Mutating a minibinder against a Streptomyces tail assembly chaperone

The target is a tail assembly chaperone from Streptomyces, or possibly one domain of it.

Target sequence: MTYTTTTEYGTWCNRVNAYSTSPDADVLDFINGGDNDWQTRLAESGALELIQAEYREAINDALPDSVSLSGDQFIGPAEPNEGEFADYPTDEYGSLDFKAIVEDIDLAPIVERNEPLTLEEIGRWEMKSTAKHPAKVASMAMSRAKLKPYTYLPHPDSKRPQAIYLKGPVLEALAKRPGKGARTDRETA

Starting binder sequence: MSDPRRLEVDDSIPEELSERFSKLEQVQIKIIARFIARSFRGSEKLPEDITPIALAAAFFEALR

This is the structural model for those sequences.
Amino acid sequence: MTYTTTTEYGTWCNRVNAYSTSPDADVLDFINGGDNDWQTRLAESGALELIQAEYREAINDALPDSVSLSGDQFIGPAEPNEGEFADYPTDEYGSLDFKAIVEDIDLAPIVERNEPLTLEEIGRWEMKSTAKHPAKVASMAMSRAKLKPYTYLPHPDSKRPQAIYLKGPVLEALAKRPGKGARTDRETA
Amino acid sequence: MSDPRRLEVDDSIPEELSERFSKLEQVQIKIIARFIARSFRGSEKLPEDITPIALAAAFFEALR
């Protein structure tokens, strides 16, 4: 037997009234009155969904093994084992304090790993390449690692959009290059 | 000749905006601001007094 409780932690709340009372009315006028191609590009990038997925994973990682976040609900055992929640915040009734758990999550790694990077930034800053064309060096490295772009956004100096990668996957791909570390061996080894 | 630089975005959230958003929403605003900073063509410019953070906060509210 399991229990289910509804969570509203970090959910996307409807803030219709907040929209009308934003302290940045000039910003809203800019958004509403201008060419909105950049807004469409941003919305189509999936960045909002990315952050929600990263956050849900962080919540699941912070929960006891017998408890999970499914949709907008925590699901766990109705009768947990003795001491199962001993290392976790609990309320006065001995139930998990989900608000305390979620509020204690370190969010800085989520920001860092999801920083959008161009190929030039990857080649120059992450790979520290001194090559004449650091974006090409990075492109080859990403292709060799079979890491695809996360999305495409405008290039400041070209009409062609440029590939955007996320920093976390980039660093993982670079760390696994031949000559940087041993590959995982076979199961028979 | 300009030197290619890593794009740096000031992701400090003004106090009046931080009162309107949870810690989790503030993380989303910070990352969205980094995407906004890369979402403009060279012919598209933010007004001088509009920051990527302020735009991200307003864009996030407008999508609700």

Every structure and binding effect described here is a computed prediction, not a measurement.

The first step is Leu24→Met, in the binder's second helix, where leucine rests against target Tyr55 and Leu107. Adding this mutation is predicted to make binding much tighter. Methionine keeps both contacts, reaches target Val102 and Ile105, and forms a backbone hydrogen bond with Tyr55. Its longer, flexible side chain may fill this hydrophobic patch more fully. The variant becomes the parent, the design on which further mutations are made.

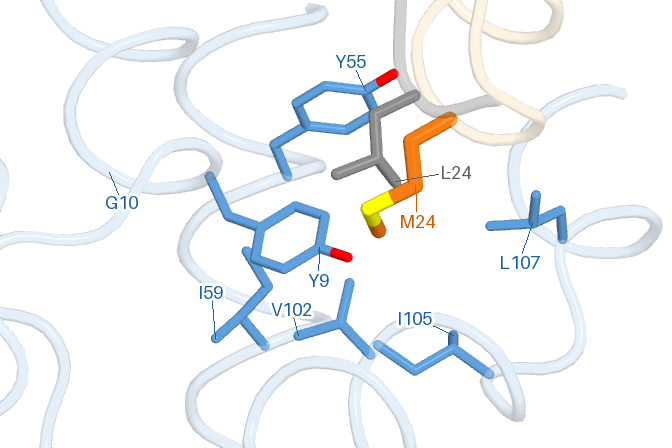
Leu24→Met near target Tyr55, Val102, Ile105 and Leu107, with the old side chain gray, the new one orange and target residues blue. Only one of the repeated predictions is pictured each time, with dashes for its possible hydrogen bonds; the text follows the consensus of the predictions, so the two can differ.

In Leu7→Phe/Phe35→Ile, the outgoing leucine only grazes target Glu121, while the outgoing phenylalanine lies among target Ala47, Leu50, Pro116 and Tyr150. As modelled, this variant binds far less strongly. No reliable bound structure emerges. Loss of the aromatic ring at binder position 35 is a plausible cause, but the two mutations cannot be separated here.

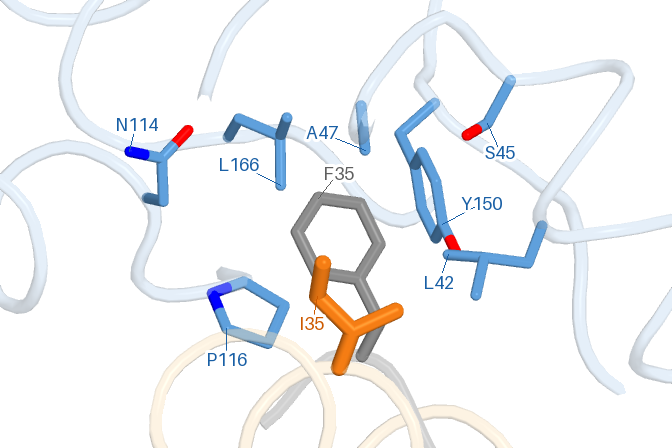
Phe35→Ile with target Leu42, Ala47, Pro116 and Tyr150.

Arg6→Met/Met24→Lys replaces the recently added methionine and an arginine that touches target Trp125 and pairs with Glu126, close to the like charge of Lys167. With these mutations installed, the design is expected to prove a far inferior binder. Binder Met6 makes little contact, and Lys24 sits against target Tyr9, Tyr55, Val102 and Leu107. Both the lost arginine contacts and a charge in nonpolar surroundings could contribute.

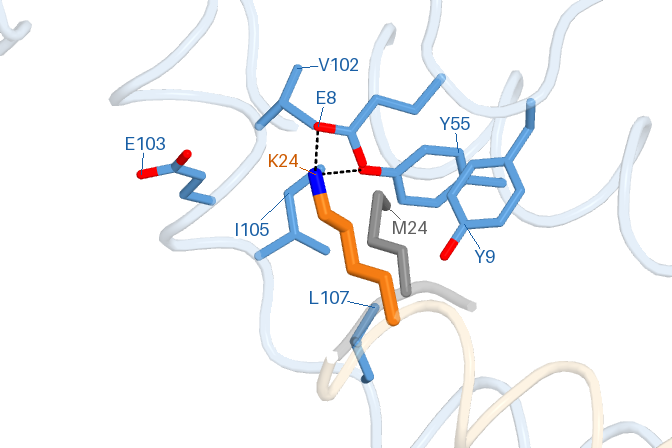
Met24→Lys among target Tyr9, Tyr55, Val102 and Leu107.

Phe35→Ala, made alone, trims the ring lying against target Ala47, Leu50, Pro116 and Tyr150 to a methyl group. The variant is predicted to show much weaker binding than the parent. It cannot be placed on the target with any certainty, which suggests that the ring anchors the complex and that alanine leaves too much space unfilled.

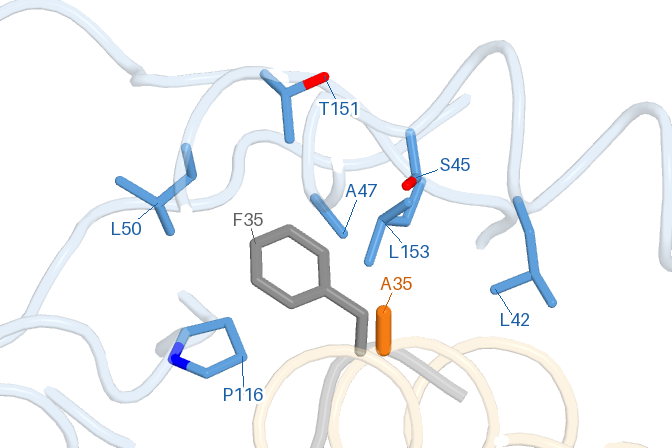
Phe35→Ala laid onto the parent's pose, near target Ala47, Leu50 and Pro116.

The next step is Arg41→Pro/Phe60→Leu. Binder Arg41 forms a salt bridge with target Asp37 and touches Pro154 and the target's own Arg41, while binder Phe60 meets target Trp12. The predicted interaction suffers. The binder shifts, with its Pro41 against target Pro156 and its Leu60 scarcely reaching target Leu48, and its Met24 loses target Leu107. The missing salt bridge, a stiffer loop or the lost aromatic contact might be responsible.

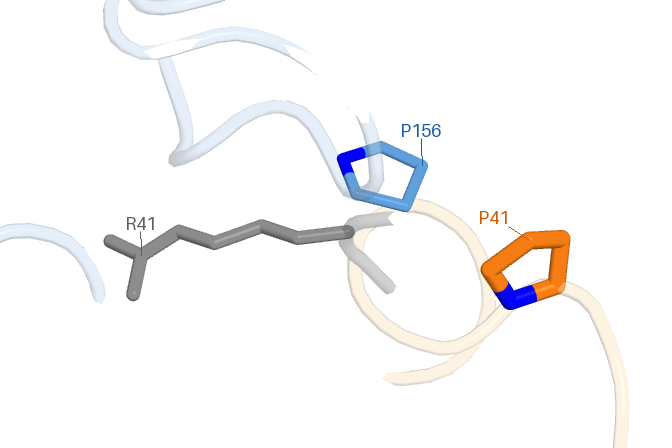
Arg41→Pro beside target Pro156, with the parent laid onto the new pose.

Met24→Ile/Ser39→Ile/Glu44→Thr alters three sites. The methionine occupies the patch around target Tyr55, the serine touches target Trp38 and makes a backbone hydrogen bond to target Arg41, and the glutamate pairs with that same arginine. In terms of predicted binding, the combination is an improvement over the parent. In a shifted pose, binder Ile24 contacts target Ile51 and Tyr55, binder Ile39 contacts target Trp38 and Leu153, and the threonine has no stable partner. Binder Phe35 also gains target Leu42 and Ile164. Added hydrophobic packing is a reasonable explanation, though no single mutation can be credited. All three are carried forward.

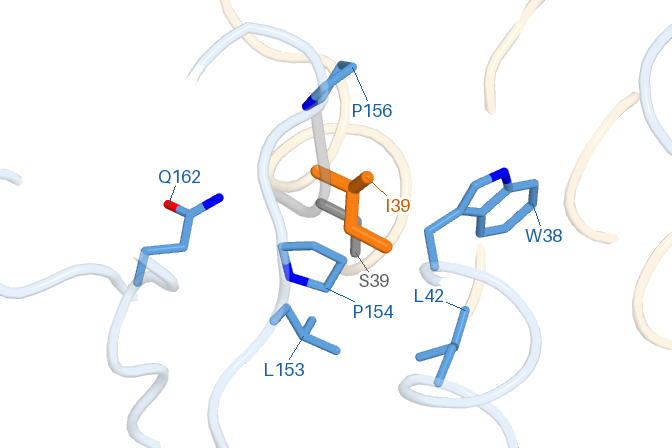
Ser39→Ile with target Trp38, Leu42 and Leu153.

Phe35→Pro/Ile36→Leu changes neighbors in the second helix. The phenylalanine now touches target Leu42, Ala47, Pro116, Tyr150, Leu153 and Ile164, and the isoleucine touches target Trp38. Adding the pair is expected to make binding much weaker. The model yields no dependable complex. Proline removes the ring and lacks the amide hydrogen that a helix needs, so it is the likelier culprit.

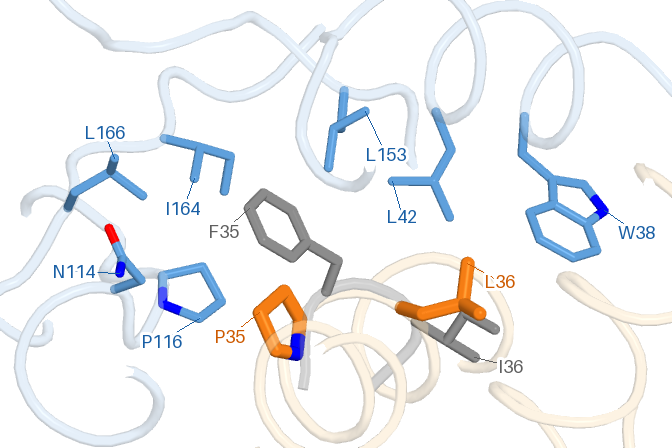
Phe35→Pro/Ile36→Leu laid onto the parent's pose, near target Trp38, Leu42, Pro116 and Leu153.

In Glu25→Phe/Phe40→Ile, the original glutamate only brushes target Arg15 and Val16, and the original phenylalanine lies against target Phe30 and Trp38. The variant is predicted to bind much less strongly. Binder Phe25 finds target Tyr9 and Trp12, but the isoleucine retains only Trp38. The pose moves, and binder Phe35 loses target Leu42 and Leu153. A new aromatic contact apparently does not make up for disturbing the existing ones.

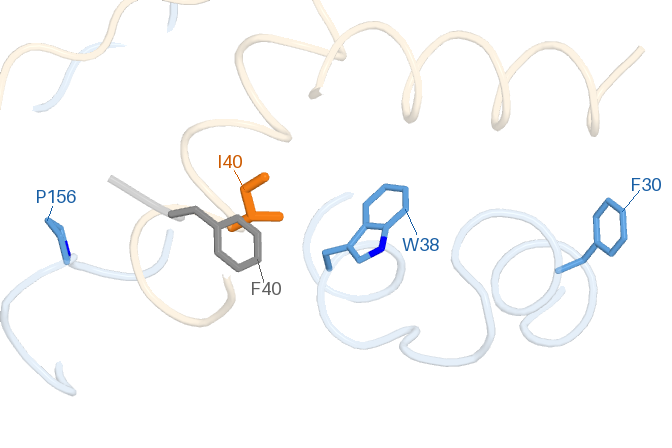
Phe40→Ile with target Phe30, Trp38 and Pro156.

Gln28→Tyr replaces a side chain that hydrogen-bonds to the backbone of target Leu48 and touches Ile51. With tyrosine installed, the design is expected to prove an equivalent binder. The ring lies against both target residues, so nonpolar contact may offset the lost hydrogen bond. The parent keeps glutamine.

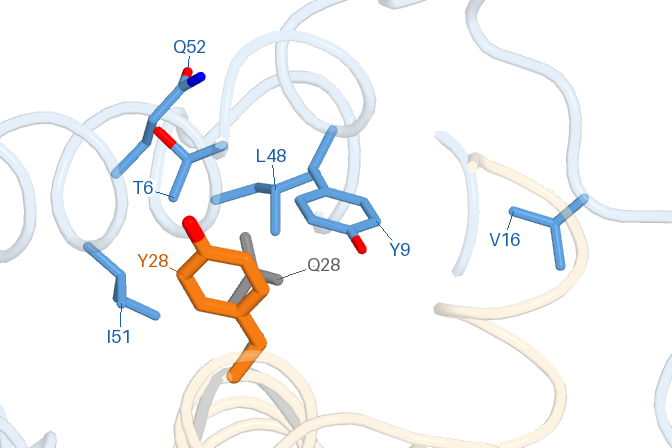
Gln28→Tyr near target Leu48, Ile51 and Gln52.

Lys45→Arg changes a loop residue that hydrogen-bonds to the backbone of target Pro156. This variant shows computed binding on par with the parent. Arginine rests against the same proline without the hydrogen bond. Two long, positive side chains seem to serve equally here, and lysine stays.

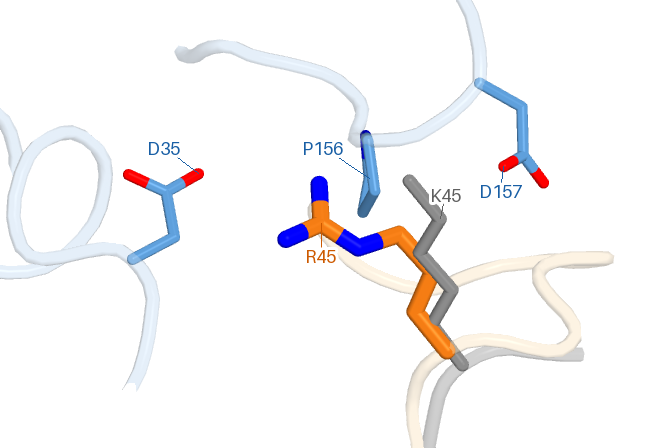
Lys45→Arg near target Asp35, Pro156 and Asp157.

Val27→Ile adds one carbon to a side chain touching target Ile51, Leu107 and Val111. The modelled interaction is essentially unaffected. Isoleucine has the same partners, suggesting that the site accommodates extra bulk without rewarding it. The mutation is not kept.

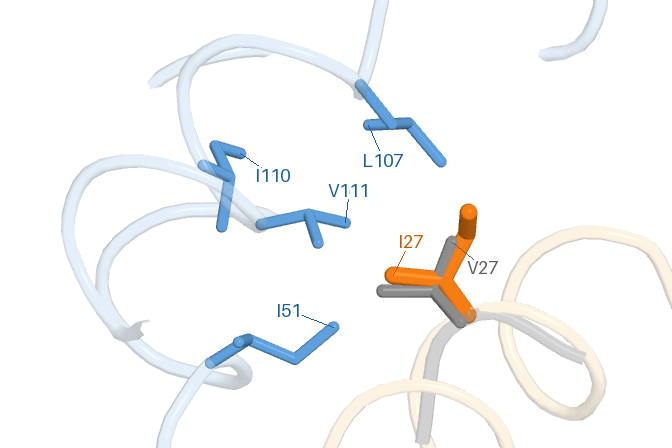
Val27→Ile among target Ile51, Leu107, Ile110 and Val111.

Arg6→Ser shortens a loop residue that lies against target Trp125. In terms of predicted binding, it is a step backward from the parent. Serine holds no lasting contact, and a new salt bridge from binder Glu25 to target Arg15 does not rescue the variant. Arginine probably helps because it is long enough to reach the tryptophan ring.

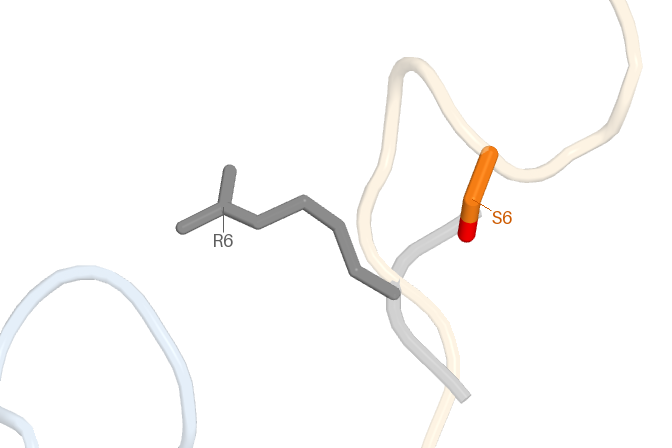
Arg6→Ser with the parent laid onto the new pose and no target residue close enough to draw.

Arg38→Ser removes salt bridges to target Glu115 and Glu121. The arginine also hydrogen-bonds to the backbone of target Pro116, touches Pro116 and Ile164, and makes a backbone hydrogen bond to Gln162. This mutation is expected to make binding far weaker. Serine only skims the surface, and the binder shifts. A short, neutral side chain seems unable to sustain the network around this acidic patch.

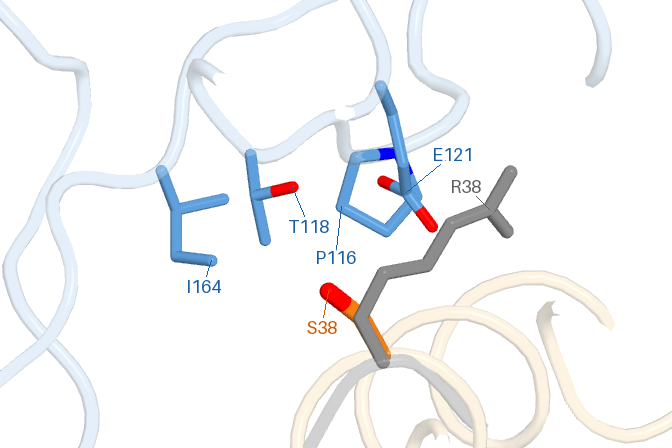
Arg38→Ser near target Pro116, Thr118, Glu121 and Ile164, with the parent laid onto the new pose.

In Phe21→Arg/Arg41→Glu, the phenylalanine has no regular target partner, while binder Arg41 now pairs with target Glu121 and makes a backbone hydrogen bond to His155. The variant is predicted to bind less strongly. Binder Arg21 remains out of contact, and Glu41 keeps the backbone bond but loses the salt bridge. Charge reversal near target Glu121 is the likely cost, although an indirect effect of the other mutation is possible.

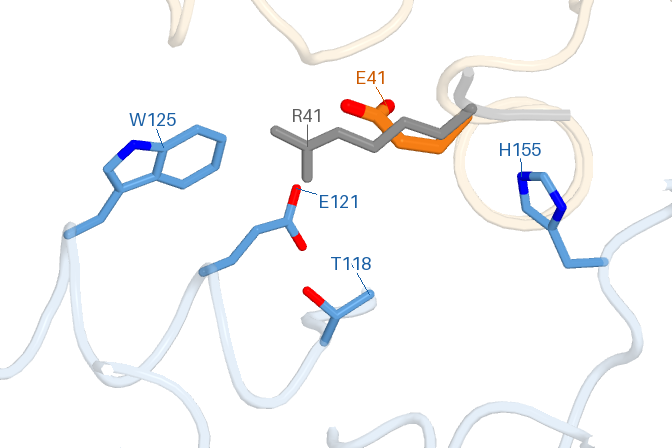
Arg41→Glu with target Thr118, Glu121, Trp125 and His155.

Glu25→Arg/Arg38→Tyr/Ile50→Thr replaces a glutamate that grazes target Arg15 and Val16, the arginine bridging target Glu115 and Glu121, and an isoleucine against target Val27 and Phe30. With all three installed, the design is predicted to be a much poorer binder. In the altered pose, binder Arg25 meets target Trp12. The tyrosine touches target Pro116, Thr118 and Ile164 and hydrogen-bonds to Glu121, while the threonine disengages. The lost salt bridges and the lost hydrophobic contact may both matter.

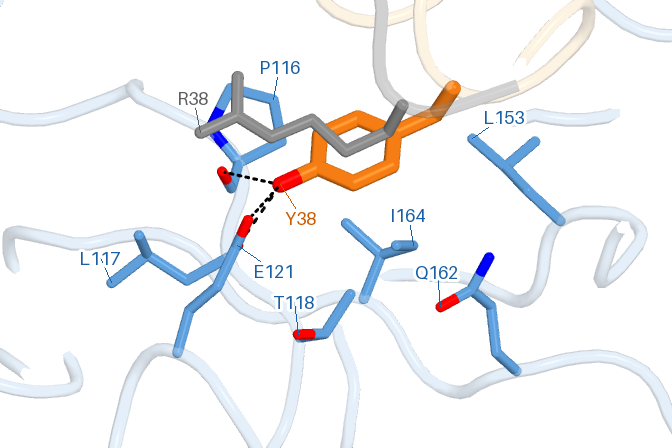
Arg38→Tyr among target Pro116, Thr118, Glu121 and Ile164.

Leu63→Phe enlarges a residue in the third helix that touches target Ala43 and Leu48. The variant is expected to bind about as well as the parent. Phenylalanine keeps target Ala43 and exchanges Leu48 for Gln39, apparently an even trade. Leucine is retained.

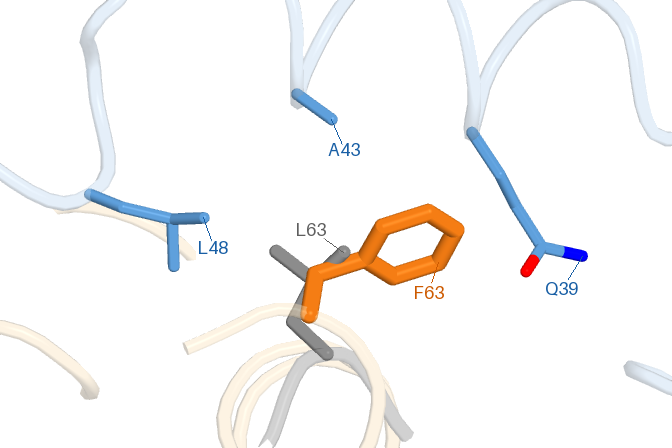
Leu63→Phe with target Gln39, Ala43 and Leu48.

In Ile24→Leu/Arg41→Ala/Ala58→Ser, the isoleucine starts against target Ile51 and Tyr55, the arginine engages target Glu121 and His155, and the alanine touches target Pro23. The computed interaction suffers. Binder Leu24 contacts target Tyr55, Val102 and Leu107, binder Ala41 keeps only the backbone bond to target His155, and the serine hardly reaches target Ile31. The missing salt bridge would fit the earlier result with glutamate at binder position 41, but neither step isolates it.

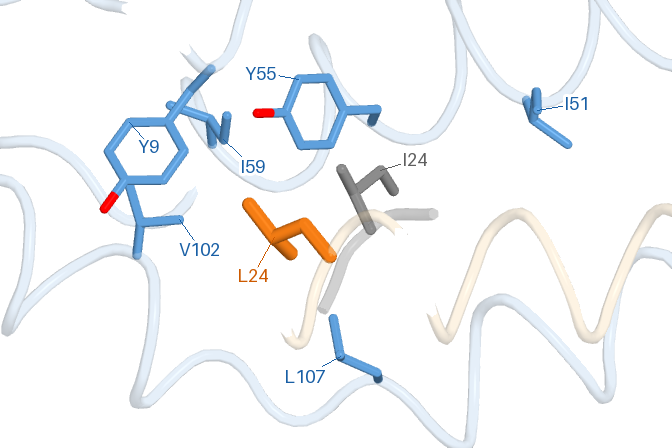
Ile24→Leu among target Ile51, Tyr55, Val102 and Leu107.

Ile24→Leu/Phe60→Val again replaces the isoleucine beside target Ile51 and Tyr55, now together with a phenylalanine that touches target Leu48. In terms of predicted binding, the pair improves on the parent. Leucine keeps both partners and adds target Gln52, while valine makes only marginal contact with Leu48. Binder Lys30 and Ile31 gain target Val111 and Ile110, respectively, although binder Arg34 loses a salt bridge to target Glu115. The second helix may settle more snugly, but the contacts do not reveal which mutation is responsible. Both are kept.

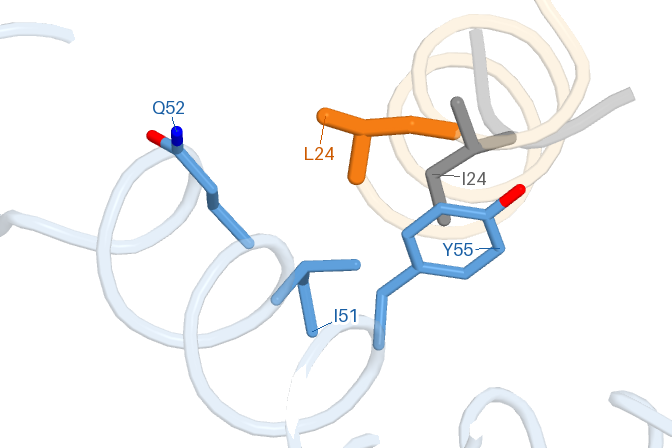
Ile24→Leu with target Ile51, Gln52 and Tyr55.

This variant is the best of the series and is predicted to bind far better than the starting design. Because binder position 24 is leucine again, the net difference is Ser39→Ile/Glu44→Thr/Phe60→Val.

Final binder sequence: MSDPRRLEVDDSIPEELSERFSKLEQVQIKIIARFIARIFRGSTKLPEDITPIALAAAFVEALR

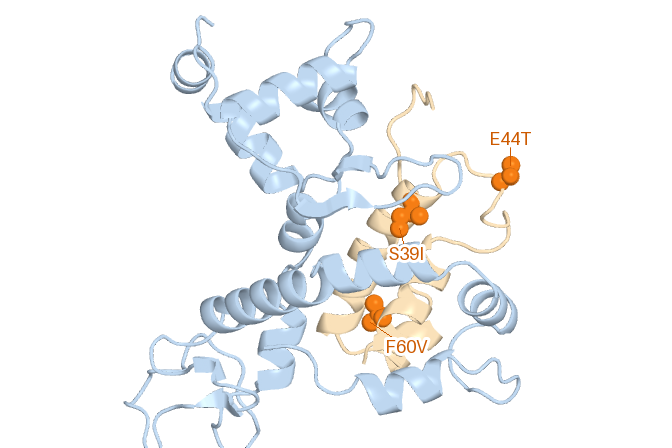
The whole final complex, with the target pale blue, the binder pale orange and side chains that differ from the start as orange spheres.

The predictions favor a binder whose second helix presents an aromatic Phe35 to the hydrophobic site around target Leu42, Pro116 and Tyr150, and a long, positive Arg38 to target Glu115 and Glu121. Single mutations support these two most strongly, followed by binder Arg6 against target Trp125. Binder position 24 suits a nonpolar side chain near target Tyr55: methionine outperforms leucine in the starting design, but the best choice may depend on the other residues present. Evidence from combined mutations also favors a hydrophobic Ile39 and an aromatic Phe40 on the binder near target Trp38, a positive binder Arg41 near target Glu121, and a nonpolar binder Ile50 against target Val27 and Phe30.

Binder positions 27, 28, 45 and 63 tolerate the replacements tried, and position 60 need not be aromatic. The predictions disfavor shrinking Phe35 or replacing Arg6 or Arg38 with a short, neutral residue. With less certainty, they also argue against proline within the second helix, a charge at position 24 and loss of the positive charge at position 41.